Side-chain replacements in a minibinder against a DUF433 domain-containing protein

A methionine, set in a helix with leucines and valines farther along it, was the most distinctive residue of the site studied on the target, a DUF433 domain-containing protein from a Chloroflexota bacterium. Charged helical residues and a loop bearing two histidines also lined the site. All structures and effects came from computational prediction, and none was confirmed by experiment.

Target sequence: MGGPTGHPYIIRNSRMHHGEPTIDGSSITVRTVIERTRLGDTPEQIVEAYPVLTLAQVHDALAYYYDHPGEIEEYIQENREALWRMKQQLDTVVIATLHP

Starting binder, 94 residues: MEEEELSEEERKEKIEETIESLKKLIEKLKKLQKLHGDPNMEEFSKLIIEFAKKHPEMAKEIVEIVEKKSDFPSYEEILSVLENQIERLREELQ

Each step changed the best binder so far, called the reference. Replacements always refer to the binder, and their contact partners to the target.

Step 1 tested p.Asp38Ser/p.Asn40Ala/p.Met41Val. The loop residues Asp38 and Asn40 only grazed the target, while Met41 packed against target Ala82, Leu83 and Met86 and hydrogen-bonded to Asn79 through the backbone. The variant was predicted to lose much affinity. It could not be placed reliably; shortening Met41 may have removed an anchor, but that change was not isolated.

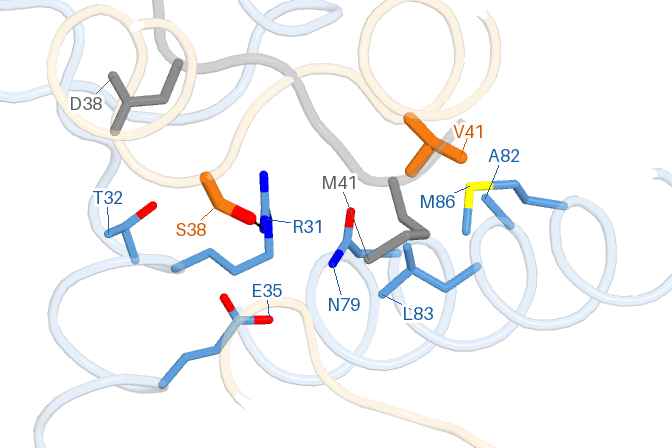
Replacements p.Met41Val/p.Asp38Ser (old side chains gray, new ones orange) are shown with target residues in blue, including Asn79, Ala82, Leu83 and Met86. Here and below, any dashes link polar atoms that lie close in one sampled model; the description keeps to bonds found in a majority of the models.

Step 2 made p.Ala59Ser in helix 3, where alanine brushed target Leu90. The replacement loosened predicted binding. No dependable complex emerged, and a hydroxyl perhaps suited this nonpolar surface less well than a methyl group.

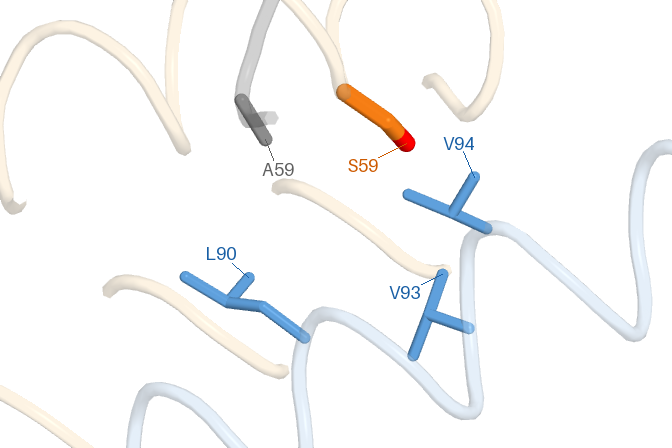
Replacement p.Ala59Ser is shown with target Leu90, Val93 and Val94.

Step 3 introduced p.Ile48Lys in helix 2, where isoleucine rested on target Met86. This yielded a much looser binder in the model. Its placement was uncertain, plausibly because a charged side chain could not supply the same hydrophobic packing.

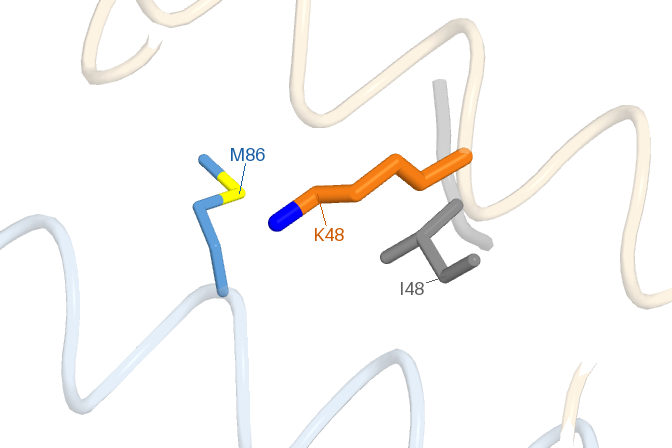
Replacement p.Ile48Lys is shown with target Met86.

Step 4 combined p.Asn40Asp/p.Lys53Asp. Asn40 lay lightly against target His18, Arg31 and Asn79, and Lys53 of helix 2 against Val93 and Thr97. According to the model, binding decreased. No reliable pose was found, and such faint original contacts offered no explanation.

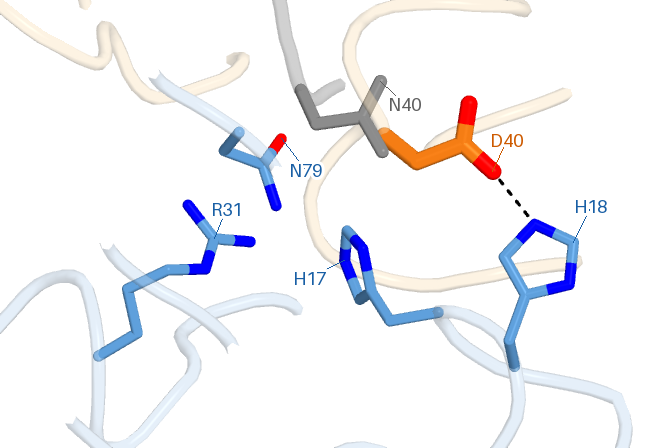
Replacement p.Asn40Asp is shown with target His17, His18, Arg31 and Asn79.

Step 5 applied p.Gly37Glu to a loop glycine that skimmed target His17 and Ser27. A large loss of affinity was predicted. The binder had no well-defined position, suggesting that the loop needed the small size or backbone freedom of glycine.

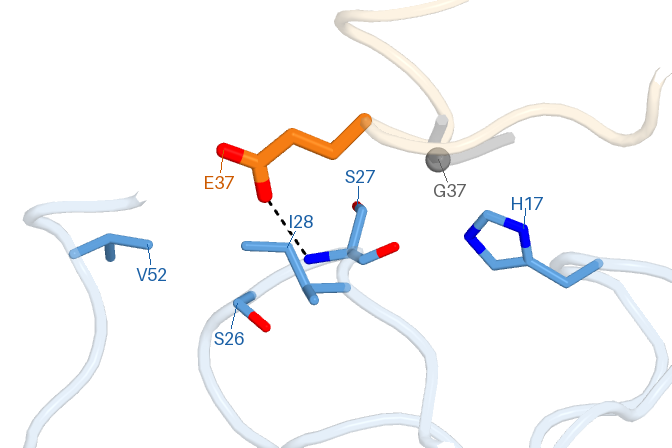
Replacement p.Gly37Glu is shown with target His17, Ser27 and Ile28.

Step 6 tested p.Gly37Glu/p.Glu42Lys, altering the same glycine and a helix 2 glutamate in marginal contact with target Ala82 and Arg85. The pair greatly loosened modelled binding. The pose was again unresolved, and losing the glycine was probably sufficient cause.

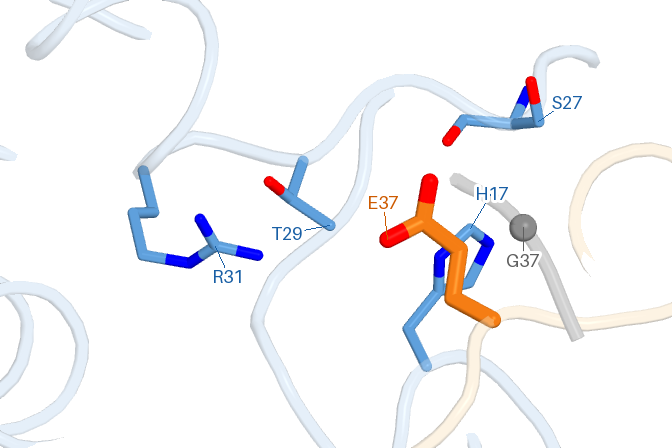
Replacement p.Gly37Glu, overlaid on the earlier pose, is shown with target His17, Ser27, Thr29 and Arg31.

Step 7 made p.Ala59Glu/p.Glu67Asp in helix 3. Ala59 bordered target Leu90, and Glu67 packed against Lys87 and formed a salt bridge with it. The result was a looser predicted binder. No trustworthy complex was obtained; either a charge beside the leucine or the shorter reach of aspartate could have contributed.

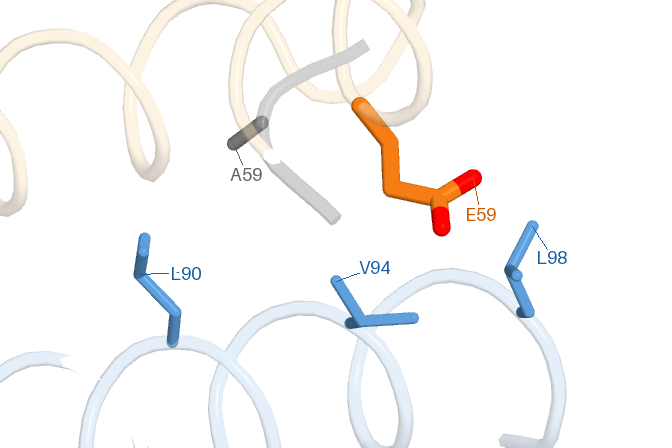
Replacement p.Ala59Glu is shown with target Leu90, Val94 and Leu98.

Step 8 introduced p.His36Gln/p.Asp38Met/p.Glu42Lys. His36 shared a backbone hydrogen bond with target His17, Asp38 grazed His17, Ser27 and Ile28, and Glu42 grazed Ala82 and Arg85. Binding increased in the model, and this variant became the reference. Gln36 gave up the His17 bond and Lys42 stayed peripheral, but Met38 packed on target Thr32 and Arg36 and made a backbone hydrogen bond to Thr32. Backbone bonds also appeared from binder Gly37 to target Tyr50 and from binder Pro39 to target Arg31 and Asn79, although packing of Met41 on Met86 and of Glu57 on Leu98 was lost. A better-seated loop was the likely reason, with no single replacement isolated.

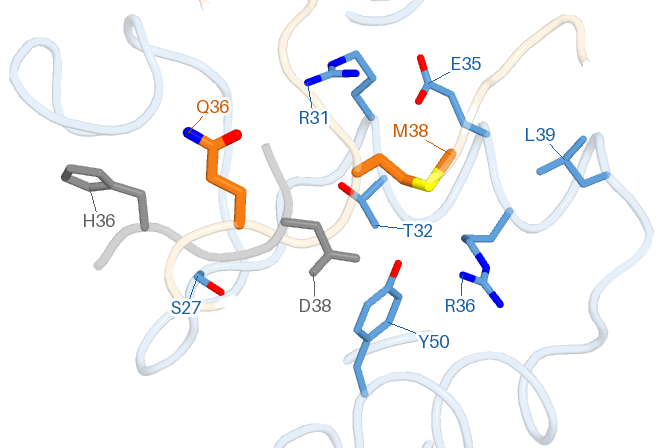
Replacements p.Asp38Met/p.His36Gln, with the old binder overlaid on the new pose, are shown with target Ser27, Thr32, Arg36 and Tyr50.

Step 9 tested p.Val63Phe/p.Phe72Trp. Val63 of helix 3 packed on target Met86, Lys87 and Leu90, and the loop residue Phe72 on target Glu35, Arg38, Leu39 and Ile76. The variant was expected to lose substantial affinity. It lacked a convincing pose, possibly because one or both larger side chains overfilled an occupied space.

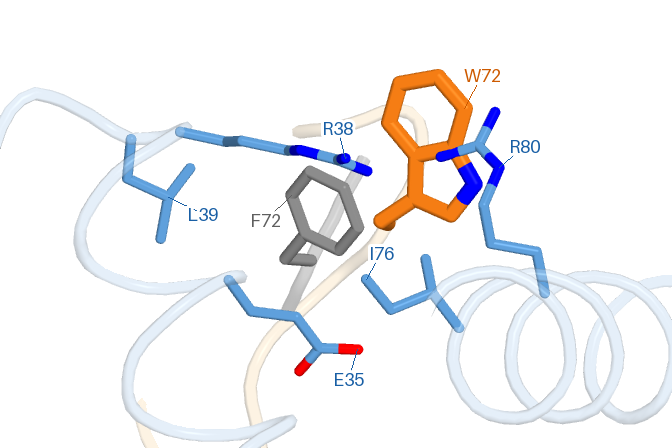
Replacement p.Phe72Trp, overlaid on the earlier pose, is shown with target Glu35, Arg38, Leu39 and Ile76.

Step 10 combined p.Gly37Trp/p.Glu43Asn. Gly37 had its backbone bond to target Tyr50, and Glu43 of helix 2 packed on and hydrogen-bonded to His18. Predicted binding loosened sharply. The binder shifted, Trp37 only brushed target Met16 and His17, and Asn43 kept no stable contact. Binder Met38 and Pro39 lost their bonds to Thr32 and Asn79, consistent with a loop intolerant of a side chain at position 37.

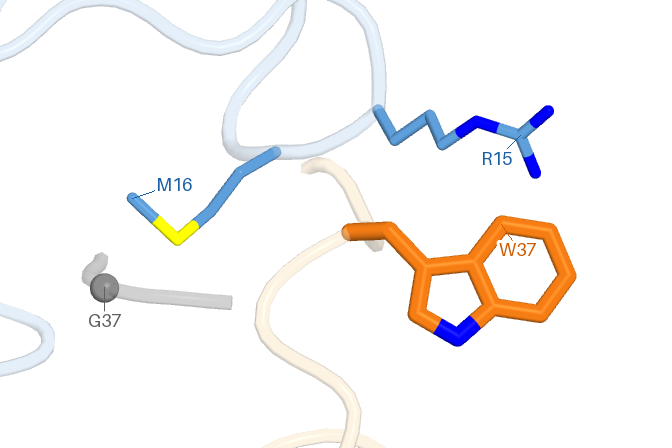
Replacement p.Gly37Trp, with the old binder overlaid on the new pose, is shown with target Arg15 and Met16.

Step 11 made p.Ser45Ala/p.Asp71Glu/p.Ile78Lys. Ser45 of helix 2 lay on target Met86; the loop residue Asp71 met Arg80 through packing, a backbone bond and a salt bridge; and Ile78 of helix 4 had no lasting contact. The set yielded a far looser computed binder. Ala45 still touched Met86 and Lys78 remained uninvolved, but Glu71 kept only the salt bridge. Binder Pro39 lost both backbone bonds and Lys60 its salt bridge to target Asp91, so the cause may have been spread across the interface.

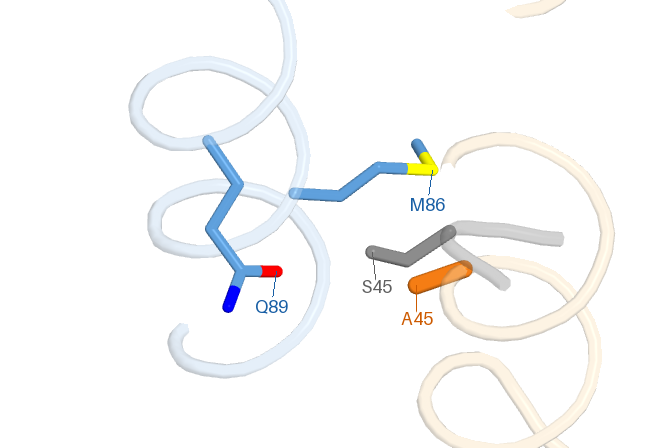
Replacement p.Ser45Ala is shown with target Met86 and Gln89.

Step 12 shortened the acid that packed on and hydrogen-bonded to target His18, through p.Glu43Asp. According to the model, binding increased, and the replacement entered the reference. Asp43 kept the hydrogen bond without the packing, while binder Asp71 lost its packing and salt bridge with Arg80. These contacts did not explain the gain, though a shorter side chain may have been easier to hold in place.

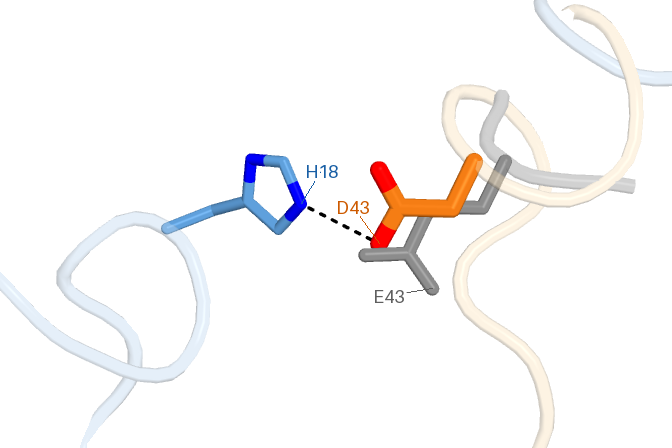
Replacement p.Glu43Asp is shown with target His18.

Step 13 tested p.Ala59Lys/p.Glu76Tyr. Ala59 grazed target Leu90, and Glu76 of helix 4 formed a salt bridge with target Arg36. The variant was predicted to lose a great deal of affinity. Lys59 packed on Val94 and neighbouring residues added hydrophobic contacts, but Tyr76 found no partner, and the Met38–Thr32, Pro39–Arg31 and Lys60–Asp91 links from binder to target disappeared. As with serine and glutamate, a larger, more polar residue may have fitted position 59 poorly.

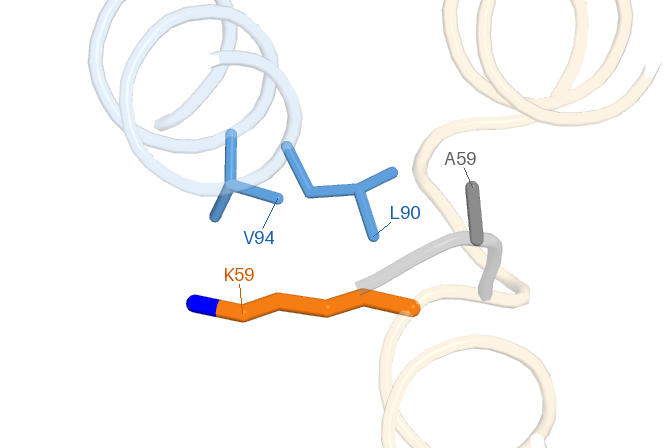
Replacement p.Ala59Lys is shown with target Leu90 and Val94.

Step 14 introduced p.Asp43Arg/p.Ile48Gly/p.Glu57Asp. Asp43 bonded to target His18, Ile48 packed on Met86 and Leu90, and Glu57 of helix 3 skimmed Val94 and Leu98. Together they greatly loosened modelled binding. No credible pose remained; reversing the charge beside His18 and stripping the hydrophobic side chain from position 48 were both plausible causes.

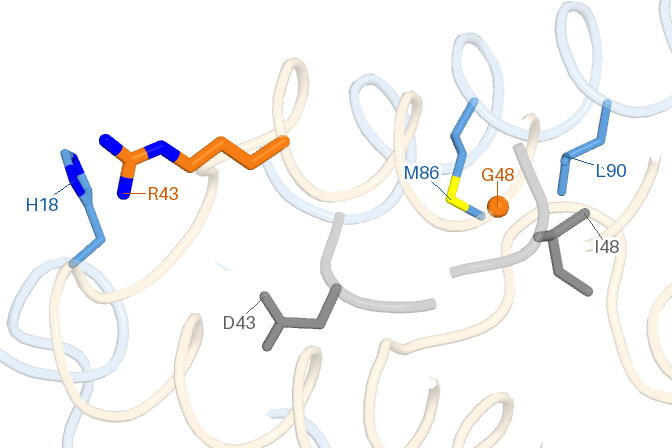
Replacements p.Ile48Gly/p.Asp43Arg are shown with target His18, Met86 and Leu90.

Step 15 applied p.Asn40Tyr/p.Ser70Tyr to two loop residues, the first now packed on target His18 and the second just reaching Leu39. This gave a much looser predicted binder. Tyr40 still lay on His18, Tyr70 made no consistent contact, binder Phe72 gained target Arg80, and Ile48 lost Leu90. These modest changes did not account for so large an effect.

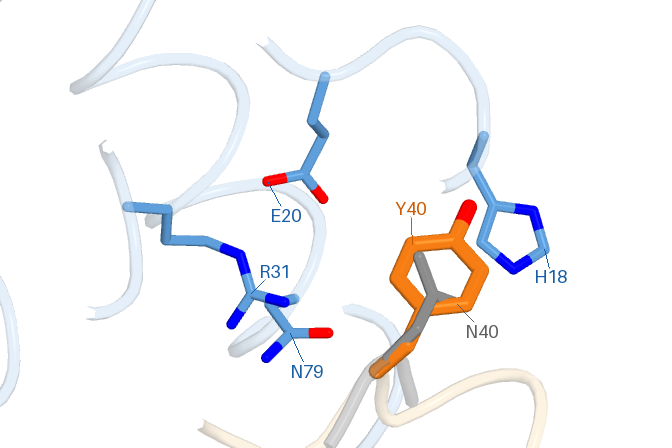
Replacement p.Asn40Tyr is shown with target His18, Glu20, Arg31 and Asn79.

Step 16 made p.Ile49Met/p.Glu76Asp. Ile49 of helix 2 packed on target Gln89, and Glu76 paired with target Arg36. The model indicated increased binding, and both replacements joined the reference. Met49 reached Leu90 as well as Gln89, whereas Asp76 had no stable partner, binder Gly37 lost its Tyr50 bond, and Met38 left Arg36. The longer, flexible methionine may have outweighed these losses, but it was not tested alone.

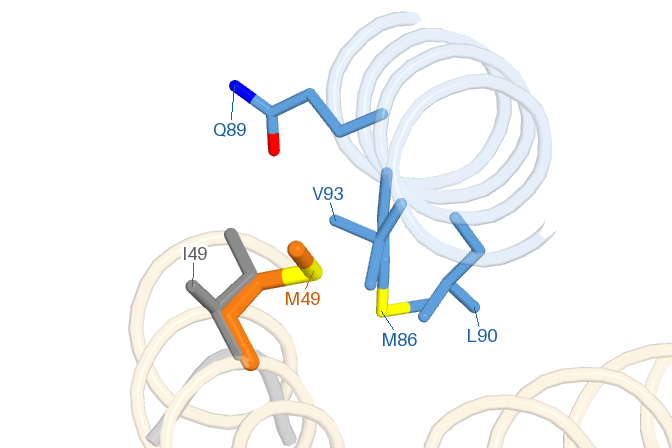
Replacement p.Ile49Met is shown with target Met86, Gln89, Leu90 and Val93.

Step 17 combined p.Ala52Ile/p.Tyr75Ser. Ala52 of helix 2 grazed target Leu90 and Val93, and Tyr75 of helix 4 had no persistent contact. The variant was predicted to lose affinity. Ile52 packed on both target residues and Ser75 on none, but the binder shifted, rearranging its loop contacts and drawing Met41 off target Ala82 and Phe44 off Met86. The added bulk may have displaced helix 2.

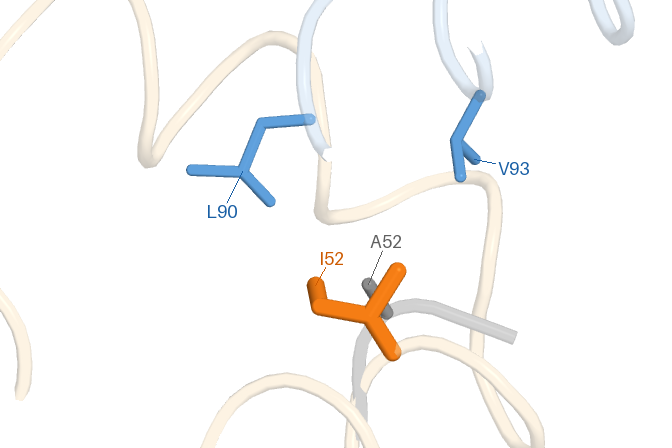
Replacement p.Ala52Ile is shown with target Leu90 and Val93.

Step 18 tested p.Glu67Asp/p.Pro73Gly/p.Ile78Asp. Glu67 held its packing and salt bridge with target Lys87, while the loop residue Pro73 and Ile78 had no steady partners. Computed binding loosened greatly. Asp67 scarcely reached Lys87, and positions 73 and 78 stayed uninvolved. Despite some new loop contacts, binder Pro39 lost both backbone bonds and Lys60 its salt bridge. The shorter acid was a plausible cause, as was destabilization of the binder by the other replacements.

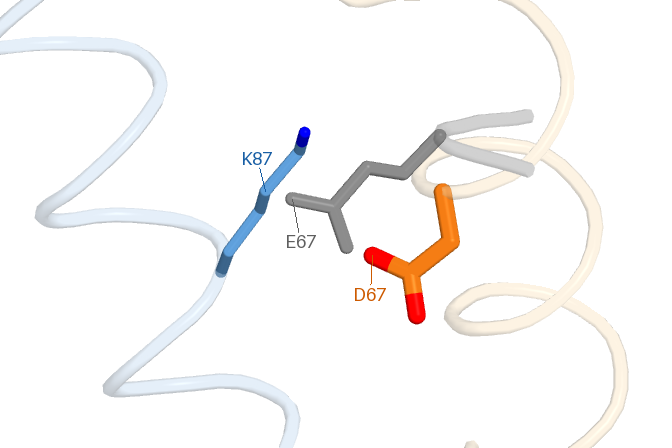
Replacement p.Glu67Asp, with the old binder overlaid on the new pose, is shown with target Lys87.

The best design overall was that of step 16, carrying p.His36Gln/p.Asp38Met/p.Glu42Lys/p.Glu43Asp/p.Ile49Met/p.Glu76Asp. It was predicted to bind far better than the starting binder, with a confidently modelled interface.

Final binder: MEEEELSEEERKEKIEETIESLKKLIEKLKKLQKLQGMPNMKDFSKLIMEFAKKHPEMAKEIVEIVEKKSDFPSYDEILSVLENQIERLREELQ

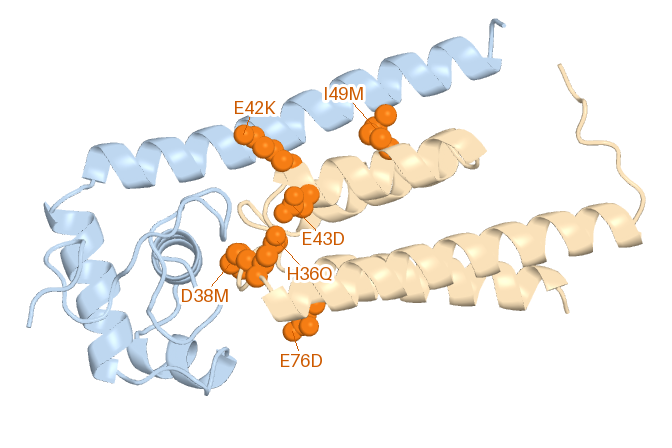
The whole final complex is shown with the target pale blue, the binder pale orange and side chains that differ from the start as orange spheres.

The predictions favored a closely fitted, mostly hydrophobic face over target Met86 and Leu90, supplied by binder Phe44, Ser45, Ile48, Met49 and Val63. Binder Met41 extended it to target Ala82 and Leu83, and Phe72 covered a separate patch around target Leu39 and Ile76. In the binder loop they favored glycine at 37, followed by Met38 and Pro39 with backbone bonds to target Thr32, Arg31 and Asn79. The preferred polar partners were a short acid at binder 43 for target His18, glutamate at 67 for Lys87 and lysine at 60 for Asp91, with a backbone bond from binder Asp71 to Arg80.

Single replacements argued against charge at binder 48, glutamate at 37 and even a hydroxyl at 59. Less directly, combined replacements argued against extra bulk at 52, 63 or 72 and a shorter acid at 67. Added packing was not favored where it came with a displaced binder or lost backbone bonds at both Met38 and Pro39.